Reading the interface of a minibinder for an RHS repeat protein

The target is an RHS repeat domain-containing protein from Enterobacterales, possibly a single domain of it: YDAGGRCIRTTFPDGTRLNRRYNVADQVTDEEVTQGDSDRILSATAFRYDTLCRLTEARNASATVTFEYDDAGRMVAETLNGRRTEYAHDEVRDYITQRTTAGVTERFARGATGELTSWQLNDHAPLTLEHDPCGQEVSR

The starting binder is an 87-residue miniprotein: SSSSLFSFEALLFVHRVFPLMPISVDMVTLMVAMDQFRAGGSKDYFEYEFEKMMKKSKEMMKKMGMSEEQIEKMQKEARKMKEKVIQ

Structure prediction before any mutation:
């Protein structure tokens, strides 16, 4: 039910306003950002959820992203305007081991407690956390 | 501008900067904030959403048992990537 869709407004120093509307489960359903001096809408995004309270769609005027989940509730894919990103997960632990989008594959190695120990982009040499901050190449 | 909100470029950014985070409402919101900033929108909104994701990412890394040193290194790289967007 929609008996009181909670709204929260944030105003930024530059006058920009962020308005968020929430459902009764405290999930954001609508988000609008307006420019303070012109009231121009910078973005307006709607979010949809399934009956298990999982995000299934985010949509704005120019794009739609949808999400797919496995029987364990883990996200296995997202699709942005027809472009699919796929996720692989550890068989037992709830973390990703691989992510593939647009032909680029990232592989994540994890230690016994789930910590990231290496990150690999396609078949390039993996980066380990022992050498360098991960994000390997965030500096590329 | 012809920039699309939810661009592929924004998707790559969130995947690279926050590689351990599953996509979520917060990641979608950060993608939007980045794209609107690059289209001439609000820097303040982008920085707000970026810092919100930084906080959530830090909490997840702590839950995963990562050391403070590892967390600090990842946060440093994330901020470096943010500055490249702002440039």
């Amino acid at each position: 039910y929609d008996a009181g869709g909670r709204c929260i407004r944030t105003t930024f120093p530059d006058g920009t306003r962020l308005n968020r509307r929430y459902n009764v489960a405290d999930q954001v359903t609508d988000e609008e950002v307006t420019q303070g001096d012109s009231d121009r809408i910078l973005s307006a995004t709607a979010f949809r959820y399934d009956t298990l309270c999982r995000l299934t769609e985010a949509r704005n005027a120019s794009a739609t992203v949808t999400f797919e989940y496995d029987d364990a509730g883990r996200m296995v894919a997202e699709t942005l305007n027809g472009r699919r990103t796929e996720y692989a997960h550890d068989e037992v632990r709830d973390y990703i081991t691989q992510r593939t989008t647009a032909g680029v594959t990232e592989r994540f190695a994890r230690g016994a407690t789930g910590e990231l120990t290496s990150w690999q982009l396609n078949d390039h040499a993996p980066l380990t956390l022992e050498h360098d901050p991960c994000g390997q190449e965030v500096s590329r | 501008s012809s920039s699309s909100l939810f661009s592929f470029e924004a998707l790559l950014f969130v995947h690279r900067v926050f590689p351990l985070m599953p996509i979520s409402v917060d990641m979608v919101t950060l993608m939007v904030a980045m794209d609107q900033f690059r289209a001439g929108g609000s820097k303040d909104y982008f920085e707000y959403e970026f810092e919100k994701m930084m906080k959530k990412s830090k909490e997840m890394m702590k839950k995963m048992g990562m050391s403070e040193e590892q967390i600090e290194k990842m946060q440093k790289e994330a901020r470096k990537m943010k500055e490249k967007v702002i440039q």

The site consists largely of strands. The binder's first helix and nearby loops lie against target Val65, Leu80 and Arg99, its second helix meets target Phe47 and Glu31, and its third covers target Phe12 and Leu18. Each effect below rests on a computed assessment of a predicted interface, so neither structures nor outcomes are measured. All mutations are in the binder, and each variant is compared with the running best, initially the starting design.

1. What happens on mutating leucine 20 to tryptophan and tyrosine 45 to tryptophan? The variant ranks about the same and is set aside. Loop residue 20 loses its contact with target Leu116. In the third helix, Trp45 keeps target Phe12 and Val33 and reaches Ser43, but gives up Leu18 and the tyrosine's hydrogen bond to Glu31. The binder shifts, and the larger rings bring no net benefit.

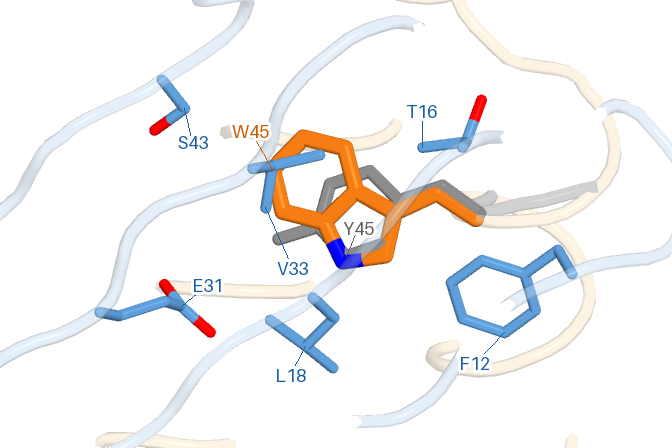
Tyrosine 45 to tryptophan near target Phe12, Leu18, Glu31 and Val33, with the old side chain gray, the new one orange and target residues blue. Each close-up shows one of several predicted models, with close polar atoms joined by dashes; only those that persist from model to model count as bonds in the text.

2. How does leucine 11 to isoleucine fare in the first helix? The ranking holds level, so leucine stays. Both side chains rest against target Leu80, which suggests that this hydrophobic contact is indifferent to where the side chain branches.

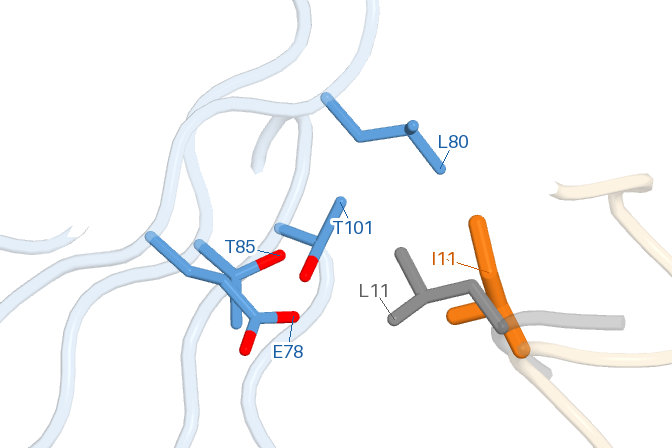
Leucine 11 to isoleucine, with target Glu78, Leu80, Thr85 and Thr101.

3. What about aspartate 44 to asparagine with glutamate 49 to tryptophan, both in the third helix? There is no clear change, and neither is kept. Asn44 removes a negative charge beside target Asp14, but loses the hydrogen bond to that residue's backbone and only grazes the loop. Trp49 trades a salt bridge with target Arg20 for packing against Arg20 and Leu18. The pose moves, and the gains and losses may cancel.

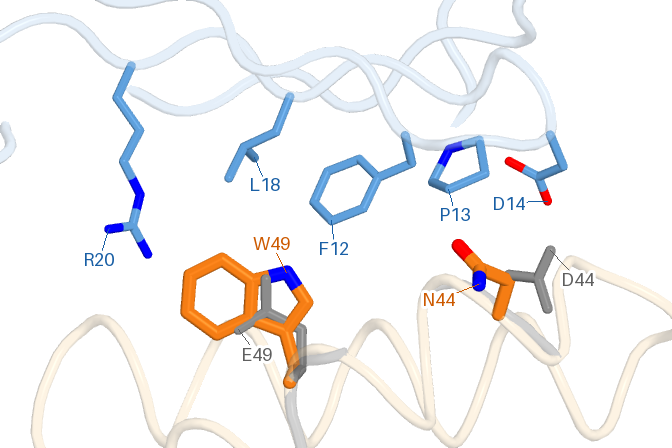
Aspartate 44 to asparagine and glutamate 49 to tryptophan, with target Phe12, Pro13, Asp14, Leu18 and Arg20.

4. Does leucine 5 to tryptophan, with lysine 80 to arginine, make a difference? The variant ties with the running best and is dropped. Leu5, in the opening loop, lies against target Ser43 and Asn60, while Trp5 finds no lasting partner. Position 80, in the fourth helix, has none before or after. Leucine's contacts seem dispensable in this pose.

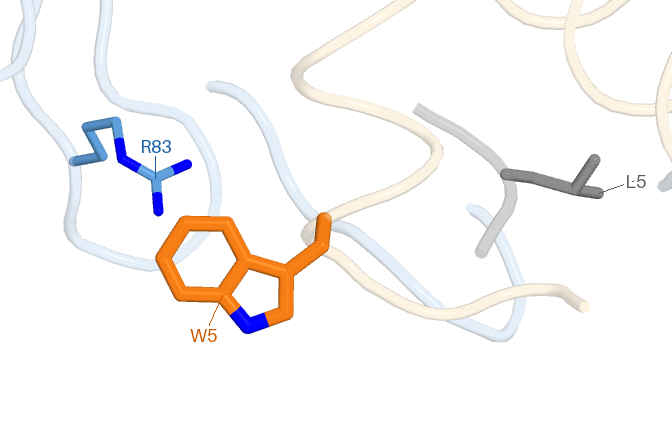
Leucine 5 to tryptophan, with target Arg83.

5. What follows from histidine 15 to glutamine? The ranking is essentially unchanged, and histidine remains. From the first helix, His15 hydrogen-bonds to target Glu78 and Tyr87, with a backbone hydrogen bond to Arg99. Gln15 instead leans on target Ile96. The binder resettles, bringing its Leu5 onto target Ala58 and Val65, which may compensate for the lost bonds.

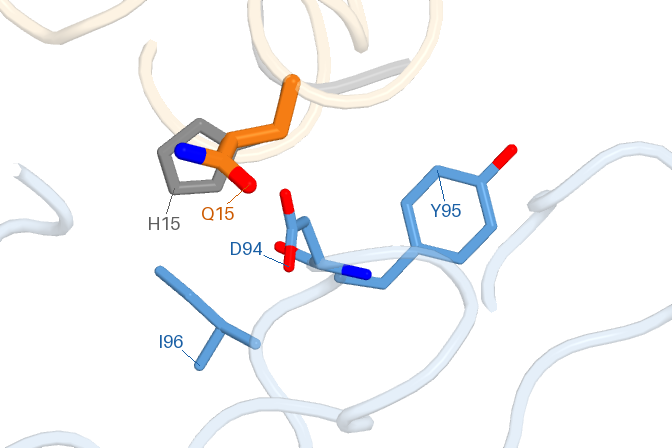
Histidine 15 to glutamine, with target Asp94, Tyr95 and Ile96.

6. And histidine 15 to isoleucine, together with threonine 29 to arginine? This is a large predicted loss, and both are discarded. The pose shifts, and Ile15 has no stable contact. In the second helix, Arg29 replaces threonine's hydrogen bond to target Glu31 with a salt bridge, but brings positive charge near target Arg20. Since glutamine was tolerated at 15, losing histidine's bonds is unlikely to be the whole cause. Isoleucine itself, the long charged arginine or both could be responsible.

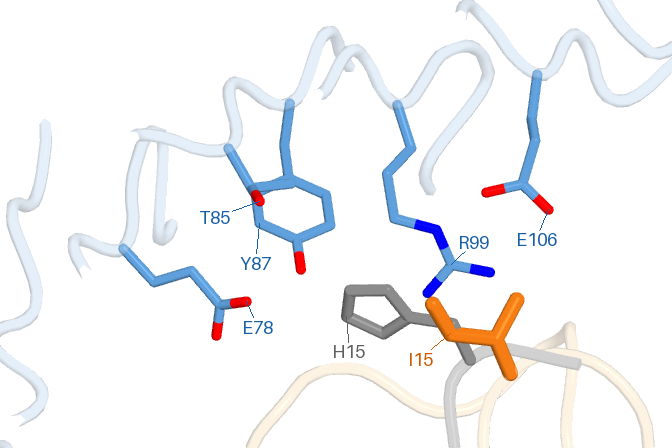
Histidine 15 to isoleucine, with target Glu78, Thr85, Tyr87, Arg99 and Glu106.

7. Where does leucine 11 to glutamine lead? It ranks better and becomes the running best. Residue 11 leaves target Leu80 and lightly brushes Glu78 and Arg99, charged neighbors that plausibly suit an amide more than leucine or isoleucine. The binder moves as well: its His15 loses the bonds to target Glu78 and Tyr87, while its Leu5 gains target Ala58, Arg59 and Val65. The benefit may come from this reseating more than from glutamine's own faint contacts.

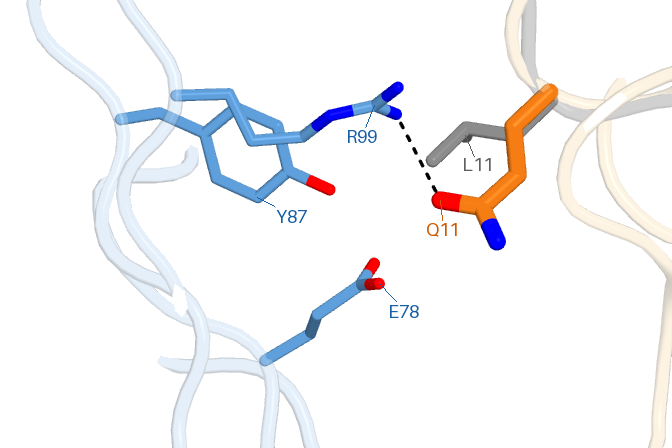
Leucine 11 to glutamine, with target Glu78, Tyr87 and Arg99.

8. With Gln11 in place, what does leucine 20 to phenylalanine do? It ranks about the same and is not kept. Leu20 now only skims target Tyr95 and Thr113, whereas the phenyl ring reaches target Leu116. This extra hydrophobic contact apparently counts for little.

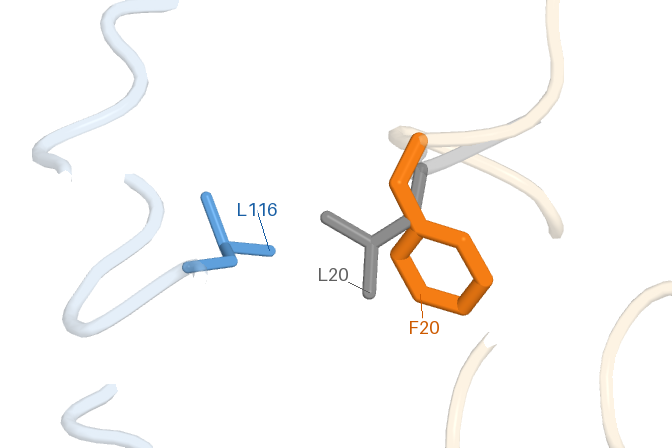
Leucine 20 to phenylalanine, with target Leu116.

9. How do isoleucine 23 to methionine and threonine 29 to serine compare? The pair makes no real difference and is left behind. Met23, in the loop before the second helix, covers target Phe67 and Met75 just as isoleucine does. Ser29 exchanges packing on target Phe47 for a hydrogen bond to Glu31. Both mutations preserve the general chemistry, which probably explains the tolerance.

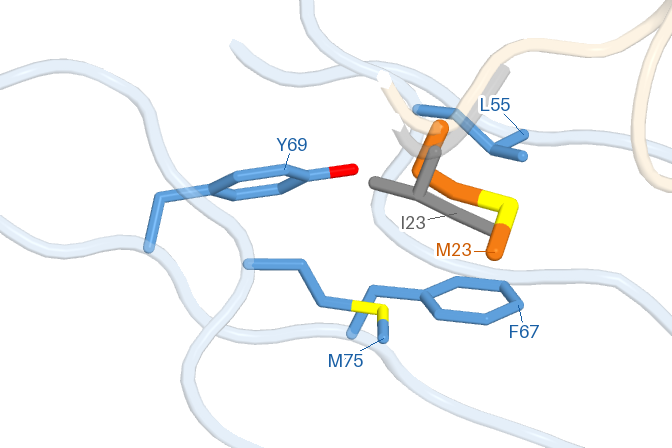
Isoleucine 23 to methionine, with target Leu55, Phe67, Tyr69 and Met75.

10. What is the effect of glutamine 36 to histidine in the second helix? The variant ranks worse, so glutamine stays. Either side chain sits against target Leu42. Elsewhere, binder Leu5 loses target Arg59, while binder Thr29 gains a hydrogen bond to target Glu31. These contacts offer no clear explanation for the drop.

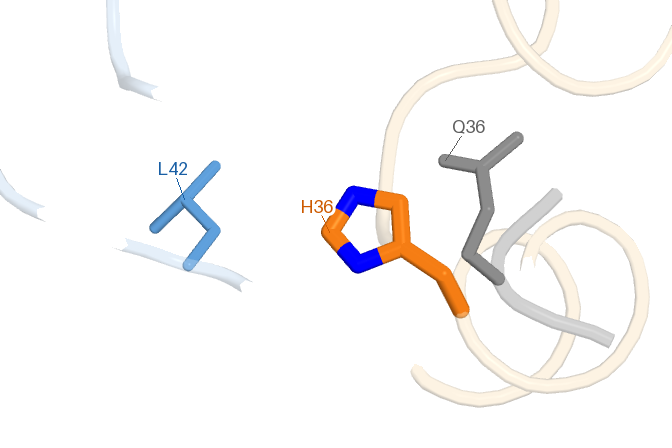
Glutamine 36 to histidine, with target Leu42.

11. What comes of leucine 20 to methionine? The ranking stays level, and leucine is retained. Where leucine skims target Tyr95 and Thr113, methionine skims only Thr113. Together with the tryptophan and phenylalanine variants, this suggests that position 20 bears little of the load.

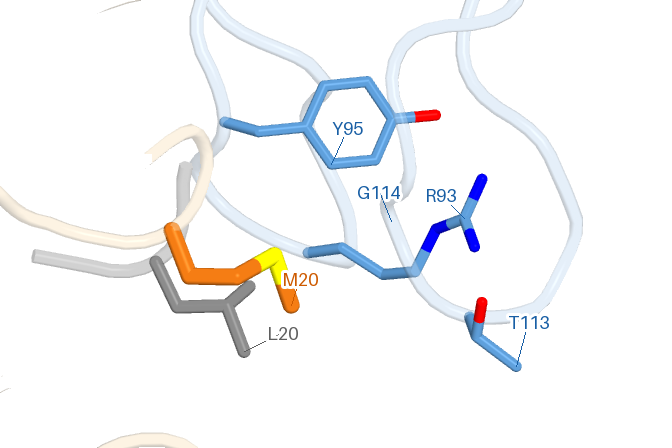
Leucine 20 to methionine, with target Arg93, Tyr95, Thr113 and Gly114.

12. What if tyrosine 45 to aspartate accompanies lysine 80 to arginine? The result is a predicted loss, and neither is adopted. Asp45 still meets target Phe12 and Val33 but loses Leu18 and the hydrogen bond to Glu31. Arg80 gains a hydrogen bond to the backbone of target Gly135. Trp45 shed the same contacts without a net penalty, so placing a small charged group on a hydrophobic patch is the likelier problem, though the pairing prevents firm attribution.

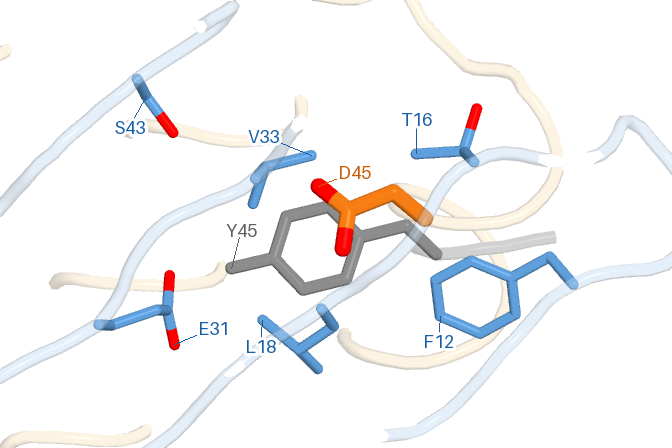
Tyrosine 45 to aspartate, with target Phe12, Leu18, Glu31 and Val33.

13. How does the design respond to glutamate 77 to lysine in the fourth helix? There is no appreciable change, and glutamate is kept. Glu77 only grazes target His131, and Lys77 has no persistent contact. The position seems too peripheral for its charge to matter.

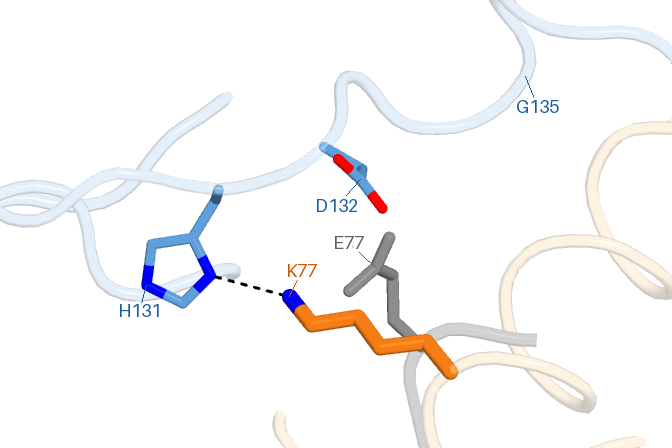
Glutamate 77 to lysine, with target His131, Asp132 and Gly135.

14. What results from phenylalanine 8 to tyrosine plus valine 25 to glutamine? A predicted gain follows, and both join the running best. In the first helix, Tyr8 brushes target Arg99 as phenylalanine does, and now Glu106 too. In the second, Gln25 keeps target Phe47 and Tyr49, swaps Leu55 for Val28 and hydrogen-bonds to Glu31. Binder Thr29 also bonds to that glutamate, while binder Tyr45 lets go of it. Glutamine can pack with its stem and donate a hydrogen bond with its tip, a plausible advantage here, but neither mutation is tested alone.

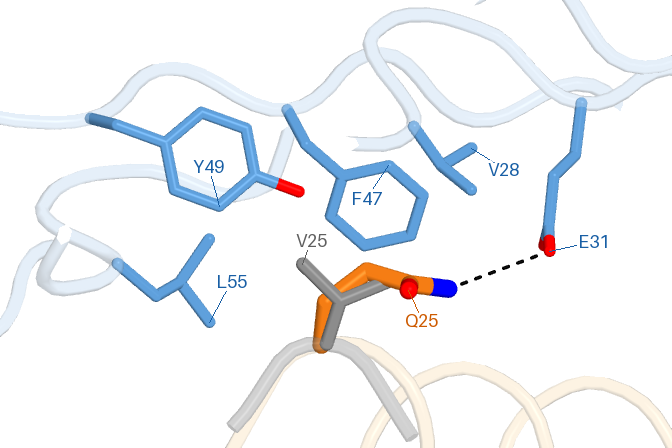
Valine 25 to glutamine, with target Val28, Glu31, Phe47, Tyr49 and Leu55.

15. What does serine 4 to phenylalanine do in the opening loop? It ranks worse and is rejected. Ser4 lightly touches target Asn60, and Phe4 does little more at target Ser62. The pose shifts, with binder Phe6 gaining target Ala58 and Leu80. However, binder Leu5 leaves target Ala58 and Val65, and Gln11 loses the hydrogen bond it now has with target Arg99. The bulky ring seems to unsettle its neighbors for little return.

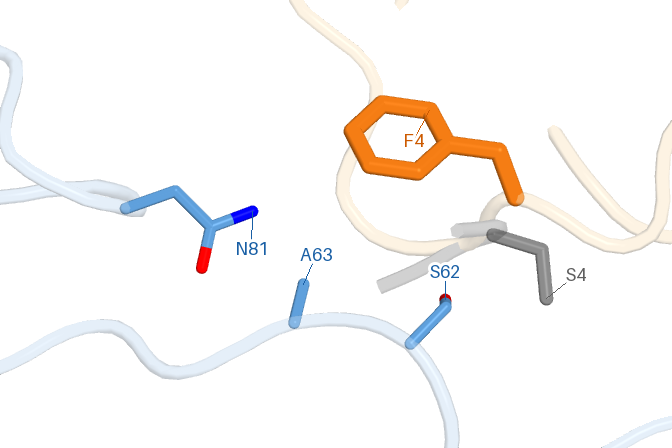
Serine 4 to phenylalanine, with target Ser62, Ala63 and Asn81.

16. How does glutamine 36 to glutamate fare alongside serine 42 to aspartate? The variant ranks far worse, and neither is carried forward. Glu36 moves from target Leu42 to Ser43. Binder Ser42, in the loop before the third helix, hydrogen-bonds to target Asp14 and Thr16, whereas Asp42 loses these bonds and puts negative charge beside Asp14. The pose shifts, and binder Asp44 also loses its bond to the target backbone. Repulsion is a reasonable suspect, but position 36 has already proved sensitive and may contribute.

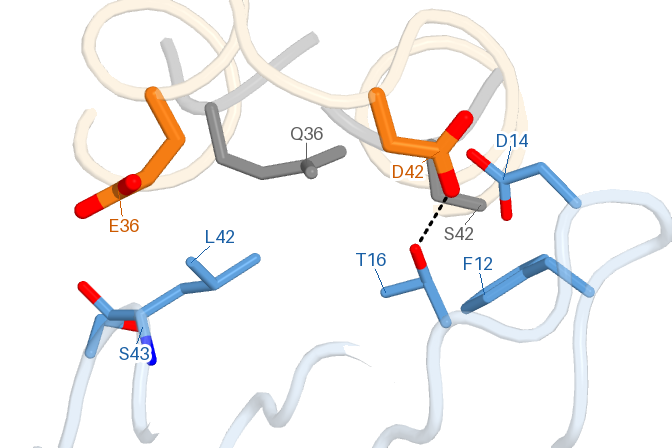
Serine 42 to aspartate and glutamine 36 to glutamate, with target Asp14, Thr16, Leu42 and Ser43.

The best design carries phenylalanine 8 to tyrosine, leucine 11 to glutamine and valine 25 to glutamine. It ranks far better than the start, and its interface is predicted with confidence.

Its sequence is: SSSSLFSYEAQLFVHRVFPLMPISQDMVTLMVAMDQFRAGGSKDYFEYEFEKMMKKSKEMMKKMGMSEEQIEKMQKEARKMKEKVIQ

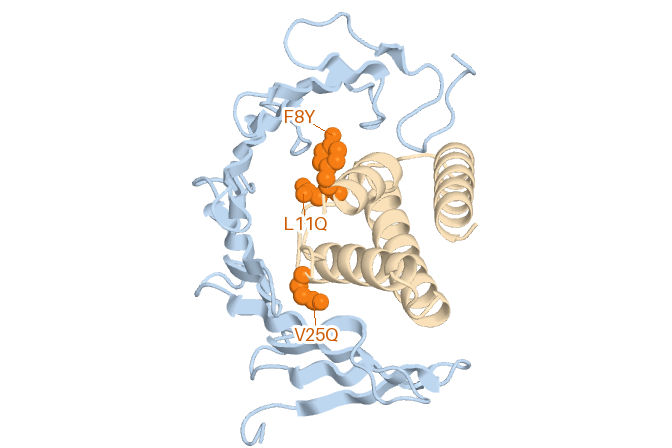
The final complex, with the target pale blue, the binder pale orange and side chains that differ from the start as orange spheres.

What does this target want from a binder? The predictions favor hydrophobic packing supported by neutral polar side chains facing the target's charges. Binder Leu5 and Phe6 cover the strands around target Val65, Ile23 or a methionine meets target Phe67 and Met75, and an aromatic residue at 45 suits target Phe12 and Val33. Glutamine is favored at 11, facing target Arg99. So is Gln25, taken together with Tyr8, which joins a small hydroxyl side chain at 29 in bonding to target Glu31. Binder Gln36 against target Leu42, and Ser42 against target Asp14 and Thr16, are best preserved, while positions 20 and 77 offer little leverage.

The predictions disfavor phenylalanine at binder position 4 and histidine at 36. From paired mutations, and so less certainly, they also warn against aspartate at 45, acidic residues at 36 and 42, and isoleucine at 15 combined with arginine at 29.